Interviewer: The target is acyl carrier protein from Novosphingobium: MTVTAQAILSTIAAEAGLDEEALKPDATLEELDISSLDLASAVFALEDNFGIEVEPSDIDRSFTVSRLIDHVMSLADK

The starting antibody Fv, numbered sequentially along each chain, is: VH: EVKLEESGGGLVQPGGSMKLSCVASRFDFSEYVINWVRQSPEKGLEWVAQINNGSNSYATHYAESVKGRFTISRDDSKSSVYLQMNNLRAEDTGIYYCTGPAGKNWGQGTLVTVSA VL: DIVMTQAAPSVPVTPGESVSISCRSSKSLVAYYGLSRLYWFLQRPGQSPQLLIYRASRRASGVPDRFSGSGSGTAFTLRISRVEAEDVGVYYCMQNEGGPYTFGAGTKLELK

Here is the predicted structure of the unmutated complex.
Amino acid sequence: MTVTAQAILSTIAAEAGLDEEALKPDATLEELDISSLDLASAVFALEDNFGIEVEPSDIDRSFTVSRLIDHVMSLADK
Amino acid sequence: EVKLEESGGGLVQPGGSMKLSCVASRFDFSEYVINWVRQSPEKGLEWVAQINNGSNSYATHYAESVKGRFTISRDDSKSSVYLQMNNLRAEDTGIYYCTGPAGKNWGQGTLVTVSA
Amino acid sequence: DIVMTQAAPSVPVTPGESVSISCRSSKSLVAYYGLSRLYWFLQRPGQSPQLLIYRASRRASGVPDRFSGSGSGTAFTLRISRVEAEDVGVYYCMQNEGGPYTFGAGTKLELK
């Protein structure tokens, strides 16, 4: 069984304090007001929850939600 | 609300074996990393073992004090994690908890007593 | 292994007082935007540990705001304002940054 895109989305939403419905695929993290602190917290949560090691310097607030999820999903498929 | 329930503890002689179980309810932990942590008066809280999800090929990790003697496994279809403990020593006595990631969820614990 | 040290084995308190519980790590824990892999747990008498604070400063779900965590590097503090009787128990710190997870020996909060 693999980690799902929905599980990743839910984790990001929880760490950012947003409803999942607010995380539109084509919106950037910056447009959603997801801070660098929130993003860092989400990265730690992905490691803790799912064992996914995300390099913080490989992502930033210019990513869309869909790009971020795709990036994390690619790391989970190892 | 998430609920974890450990079972299988009891009294065992040194050198013996025991298998602990942890069952989750209201919690699909097939995607999550799961841990065993034990507690004793002498050593306090001590992490014992971890098992990853299928995306990480169910990779396992063990404390040095239990490597080669303990085996963690999971059955995601039963929402269960197991700890097979072999060649038990007095130092393994304690309450064994299964936990979610970073200790977010803890079961009630099951007591393992290793005594002659 | 990273050794976690809680120098005070117990702290007496009167309900309504504020207290601080200290935790030190043998190795500096990496801070990223003020977040360190440092966690606080409460174990009430007869109960399992429960998570209070994660990543040094963030409160777990359902934890009252009178609990707060701070610190970085090697020194961390849990502060409890307006202590209530239900806060009695043993407080543990834990790190999960390097090597195996390791816990402090605990600090018991006792009513006096």

Designer: All structures and binding effects here are model predictions, not experimental findings.

Interviewer: What does light-chain R58N do?

Designer: It ranks lower than the starting design, which remains the incumbent. The arginine, in CDR-L2, forms a salt bridge with target E15 and a hydrogen bond with target S41. Asparagine is shorter and uncharged, so it probably cannot replace them, though this candidate has no reliable modelled pose.

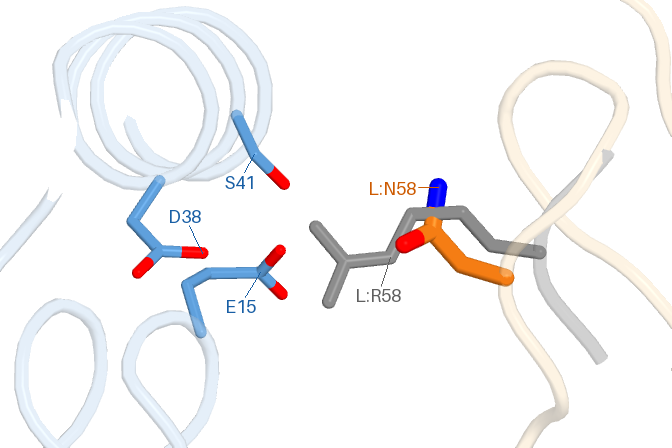
Light-chain R58N near target E15, D38 and S41, with the old side chain gray, the new one orange and target residues blue. Here and below, any dashes link polar atoms that lie close in one sampled model; the text counts only contacts that most of the models share.

Interviewer: And heavy-chain E31Y, in CDR-H1?

Designer: It is predicted to be tolerated, ranking about level, and is not kept. Glutamate rests against target F50, while tyrosine also covers target M1 through T4 and A7. Contacts with target A76 and S36 disappear elsewhere, perhaps offsetting the gain.

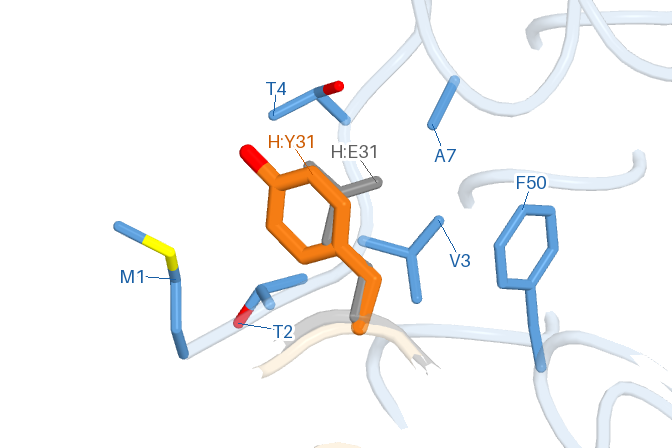
Heavy-chain E31Y with target M1 through T4, A7 and F50.

Interviewer: What about light-chain R55F, in CDR-L2?

Designer: This candidate is predicted to bind far more tightly and becomes the incumbent. Arginine makes salt bridges with target E15 and D48 and hydrogen bonds with target S41 and F44. Phenylalanine gives those up and lies against the target helix at S41, F44 and A45, a patch that apparently suits a nonpolar ring better than a charge. The heavy chain also gains hydrogen bonds to target T2 and T4.

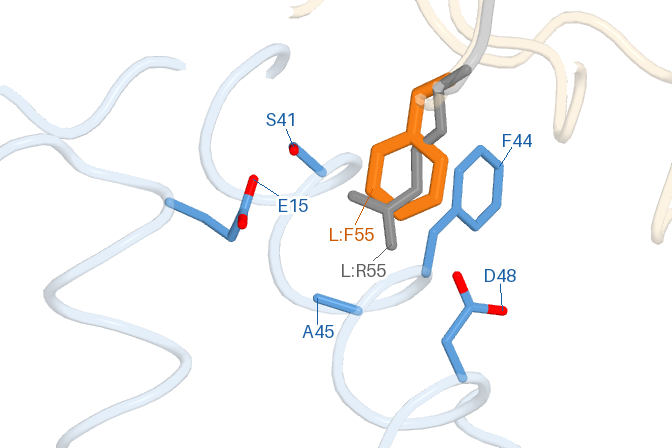
Light-chain R55F with target E15, S41, F44, A45 and D48.

Interviewer: Suppose heavy-chain E31M and N53Y come with light-chain R58S?

Designer: Together they are predicted to be very damaging, and no dependable pose emerges. In the incumbent, heavy-chain E31 hydrogen-bonds to target T4, heavy-chain N53 to the target F50 backbone, and light-chain R58 pairs with target E15 and D38. All these polar links are at risk, but no single mutation can be blamed.

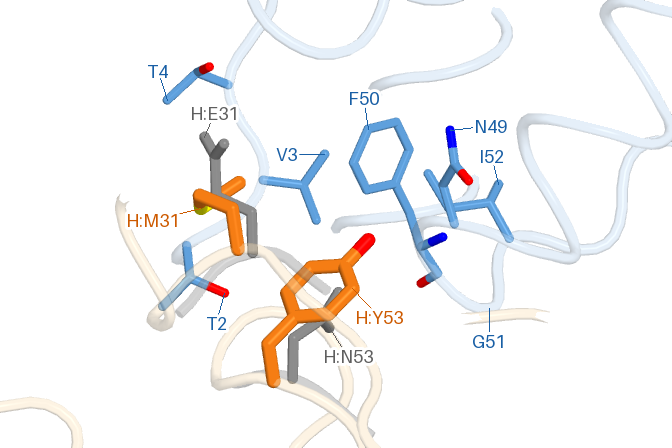
Heavy-chain E31M and N53Y, overlaid on the incumbent's pose, near target T4, N49 and F50.

Interviewer: How about heavy-chain Y32I with light-chain Y39E and F55L?

Designer: That ranks far lower, with its placement uncertain. It removes rings that meet target N49 and F50, D48, and the F44 patch, respectively. The new glutamate might also repel target D48, though the effects cannot be separated.

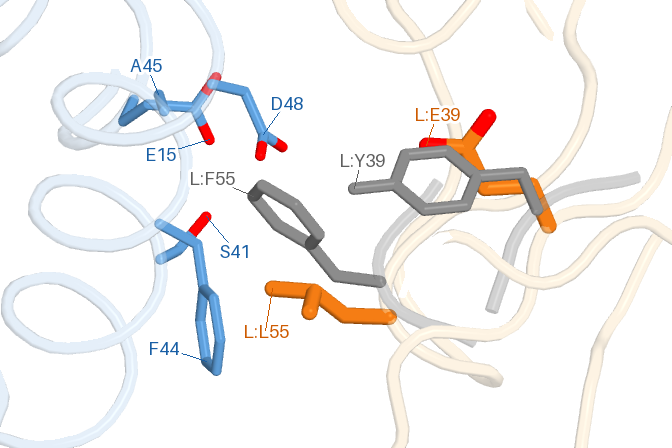
Light-chain F55L and Y39E near target S41, F44, A45 and D48.

Interviewer: And light-chain F55V alone?

Designer: The candidate is predicted to bind much more weakly. Valine keeps contact with target F44 but loses S41 and A45, and heavy-chain contacts shift. Being nonpolar seems insufficient here without the ring's reach.

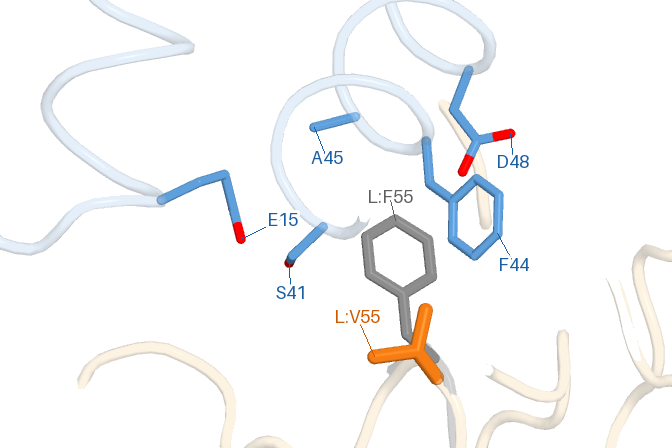
Light-chain F55V with target S41, F44 and A45.

Interviewer: What happens with heavy-chain Y32W and S55F plus light-chain R58Y?

Designer: The combination is predicted to be very harmful and yields no trustworthy pose. Heavy-chain Y32 sits against target N49 and F50, and heavy-chain S55 hydrogen-bonds to the target backbone at T2 and V3. Larger rings may crowd both sites, while the light-chain tyrosine cannot supply arginine's salt bridges. Any of these could matter.

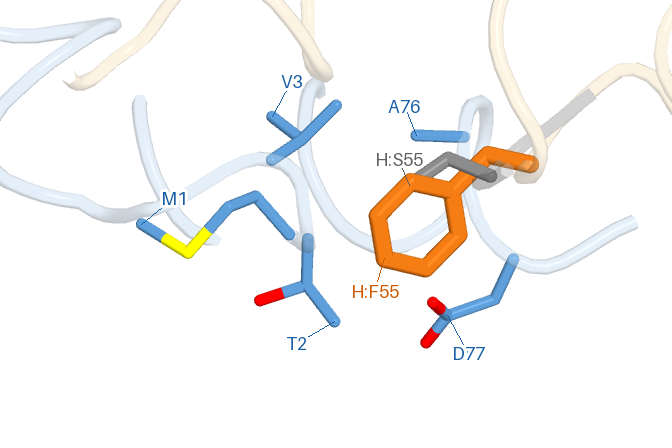
Heavy-chain S55F near target M1, T2, V3 and A76.

Interviewer: What about light-chain Y54M, in the framework?

Designer: It ranks far lower. Tyrosine both leans on target E15 and hydrogen-bonds to it, whereas methionine has no hydroxyl and only grazes it. This framework residue appears to be a working part of the binding site.

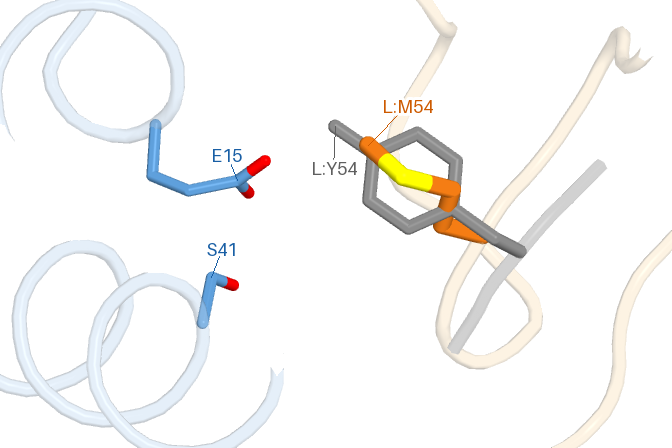
Light-chain Y54M with target E15 and S41.

Interviewer: And light-chain Y39W, in CDR-L1?

Designer: Much weaker binding is predicted. The tyrosine hydrogen-bonds to target D48. Tryptophan is bulkier and holds its donor elsewhere, so it may not fit, but the pose is too uncertain to tell.

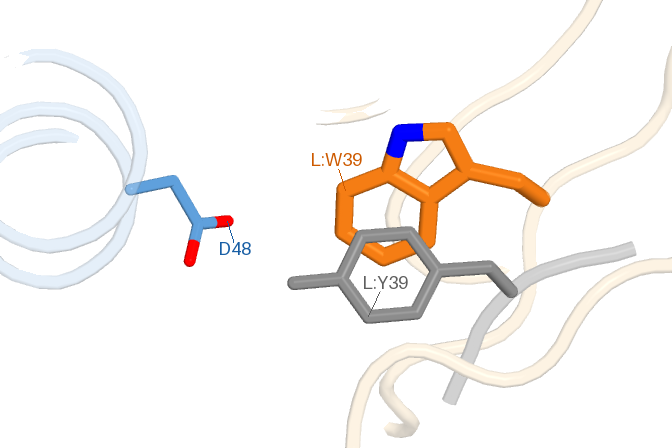
Light-chain Y39W beside target D48.

Interviewer: How does heavy-chain S57G fare?

Designer: It is predicted to be harmless but no better, so the incumbent stays. Neither residue at this CDR-H2 position touches the target consistently, which may explain the indifference, although heavy-chain E31 loses its bond to the target T4 backbone.

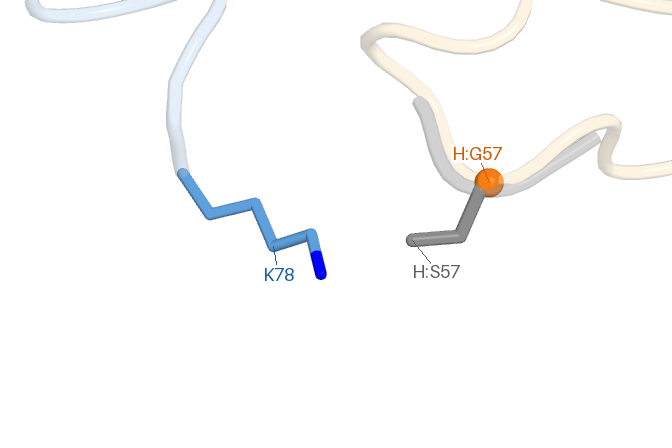
Heavy-chain S57G with target K78.

Interviewer: What of heavy-chain E31N and P101V with light-chain Y39G?

Designer: They rank far lower, and the complex cannot be placed with confidence. Heavy-chain P101, in CDR-H3, nestles against target D48 and N49, and valine could reshape that loop. Glycine cannot make tyrosine's bond to target D48, and asparagine may fall short of target T4. Each one's share is unknown.

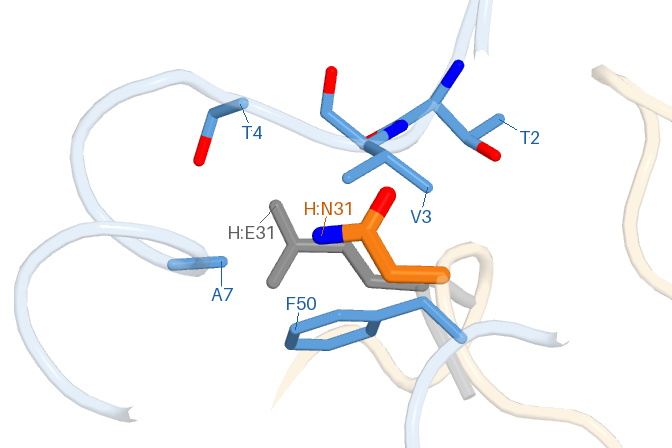
Heavy-chain E31N, overlaid on the incumbent's pose, near target T4 and F50.

Interviewer: And light-chain R37N?

Designer: That is predicted to be severely damaging. This CDR-L1 arginine lies along target F44 and forms a salt bridge with target E47. No clear pose emerges for asparagine, which presumably lacks the length and charge for those jobs.

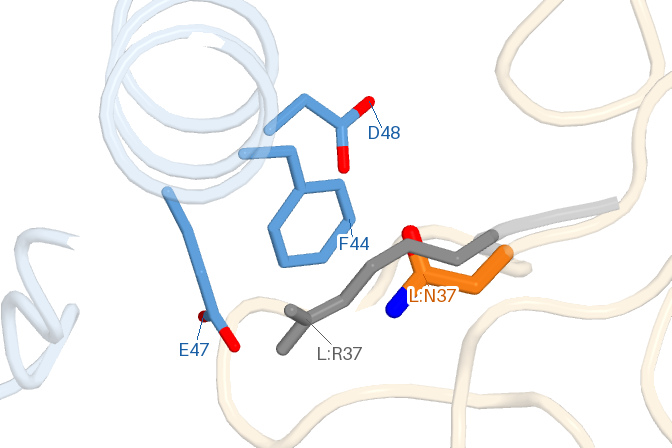
Light-chain R37N, overlaid on the incumbent's pose, near target F44, E47 and D48.

Interviewer: What does heavy-chain E31Y do on the present incumbent?

Designer: Here it is predicted to be advantageous and is carried forward. Tyrosine trades hydrogen bonds with target T4 for broad packing over target M1 through T4, A7 and F50. Heavy-chain S30 and Y58 pick up target M1, while bonds to target T2 are lost. The tyrosine's contacts match those in the earlier candidate, so its benefit seems to depend on light-chain R55F, the only sequence difference.

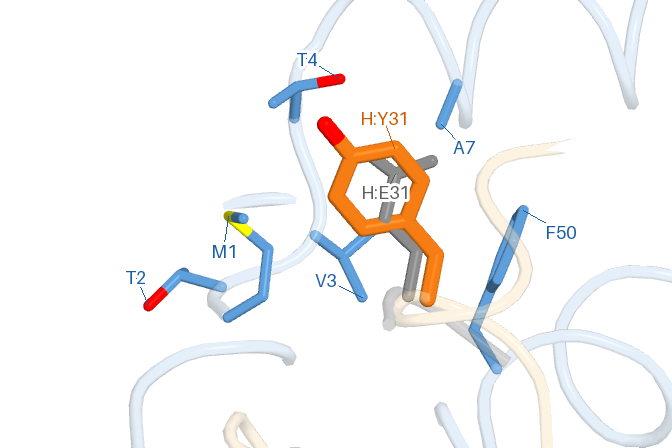
Heavy-chain E31Y beside target M1 through T4, A7 and F50.

Interviewer: How about heavy-chain S30N with light-chain Y32F and P100T?

Designer: The set is predicted to be helpful and gives a new incumbent. Light-chain F32, lacking the hydroxyl, keeps target A40 and P56 and adds F44. Heavy-chain N30 touches target M1 as serine does, and heavy-chain D76 now engages M1 too. Light-chain position 100 makes no lasting contact either way. Extra nonpolar packing is a plausible cause, but the credit belongs to the set.

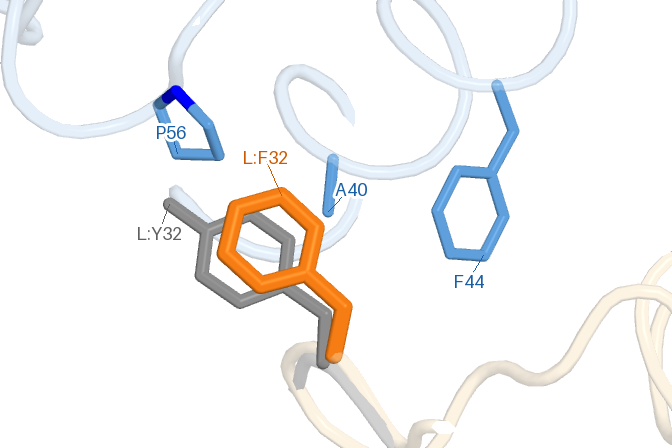
Light-chain Y32F with target A40, F44 and P56.

Interviewer: And light-chain F55N?

Designer: This candidate is predicted to bind far more weakly. Phenylalanine now spans target S41, F44, A45 and D48, while the small, polar asparagine merely brushes S41. Light-chain R37 also loses its salt bridge with target E47, suggesting that the ring supports neighbouring contacts.

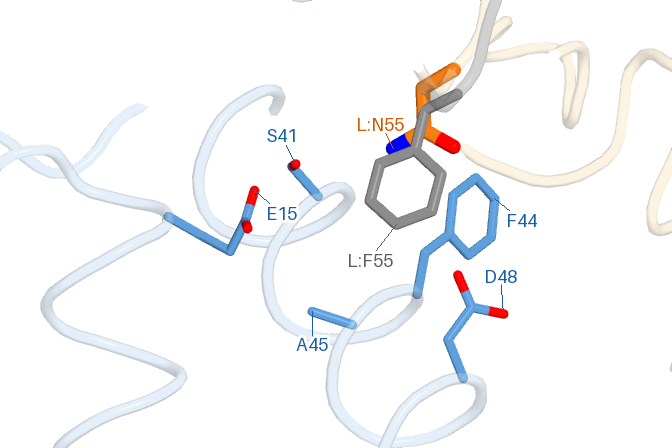
Light-chain F55N with target S41, F44, A45 and D48.

Interviewer: What about light-chain F32I?

Designer: It ranks about the same and is not adopted. Isoleucine retains target A40 and F44 but loses P56, so an aliphatic side chain seems adequate here.

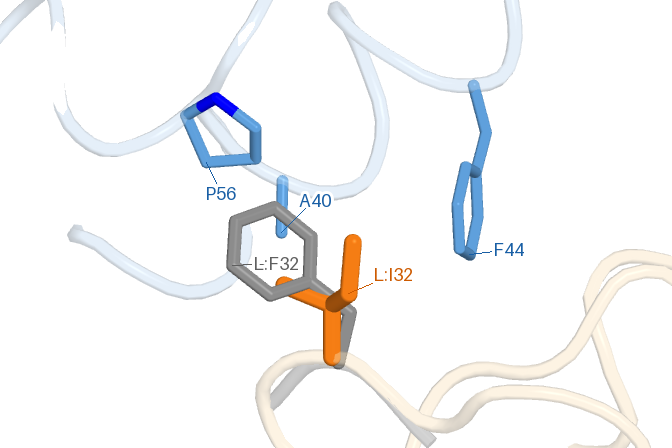
Light-chain F32I with target A40, F44 and P56.

Interviewer: Which design is best overall?

Designer: The one carrying heavy-chain S30N and E31Y with light-chain Y32F, R55F and P100T. It ranks far higher than the start, and its interface is confidently predicted: VH: EVKLEESGGGLVQPGGSMKLSCVASRFDFNYYVINWVRQSPEKGLEWVAQINNGSNSYATHYAESVKGRFTISRDDSKSSVYLQMNNLRAEDTGIYYCTGPAGKNWGQGTLVTVSA VL: DIVMTQAAPSVPVTPGESVSISCRSSKSLVAFYGLSRLYWFLQRPGQSPQLLIYFASRRASGVPDRFSGSGSGTAFTLRISRVEAEDVGVYYCMQNEGGTYTFGAGTKLELK

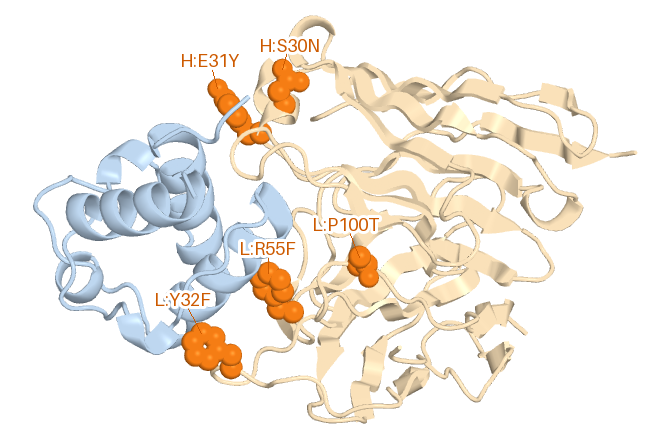
The final complex, with the target pale blue, the binder pale orange and mutated side chains as orange spheres.

Interviewer: What does this target want from a binder?

Designer: The predictions favor nonpolar cover for the target helix around F44: phenylalanine at light-chain 55, and phenylalanine or isoleucine at light-chain 32. They also favor partners for the surrounding acids: light-chain R58 for target E15 and D38, light-chain R37 for target E47, and light-chain Y54 and Y39 as hydrogen-bond donors to target E15 and D48, respectively.

With light-chain F55 in place, they prefer tyrosine at heavy-chain 31, across the target's N-terminus and F50. Heavy-chain Y32, N53, S55 and P101 look worth keeping, though they change only in combinations. The predictions disfavor smaller side chains or arginine at light-chain 55, short neutral replacements for light-chain R37 and R58, and replacing the tyrosines that bond to the target's acids.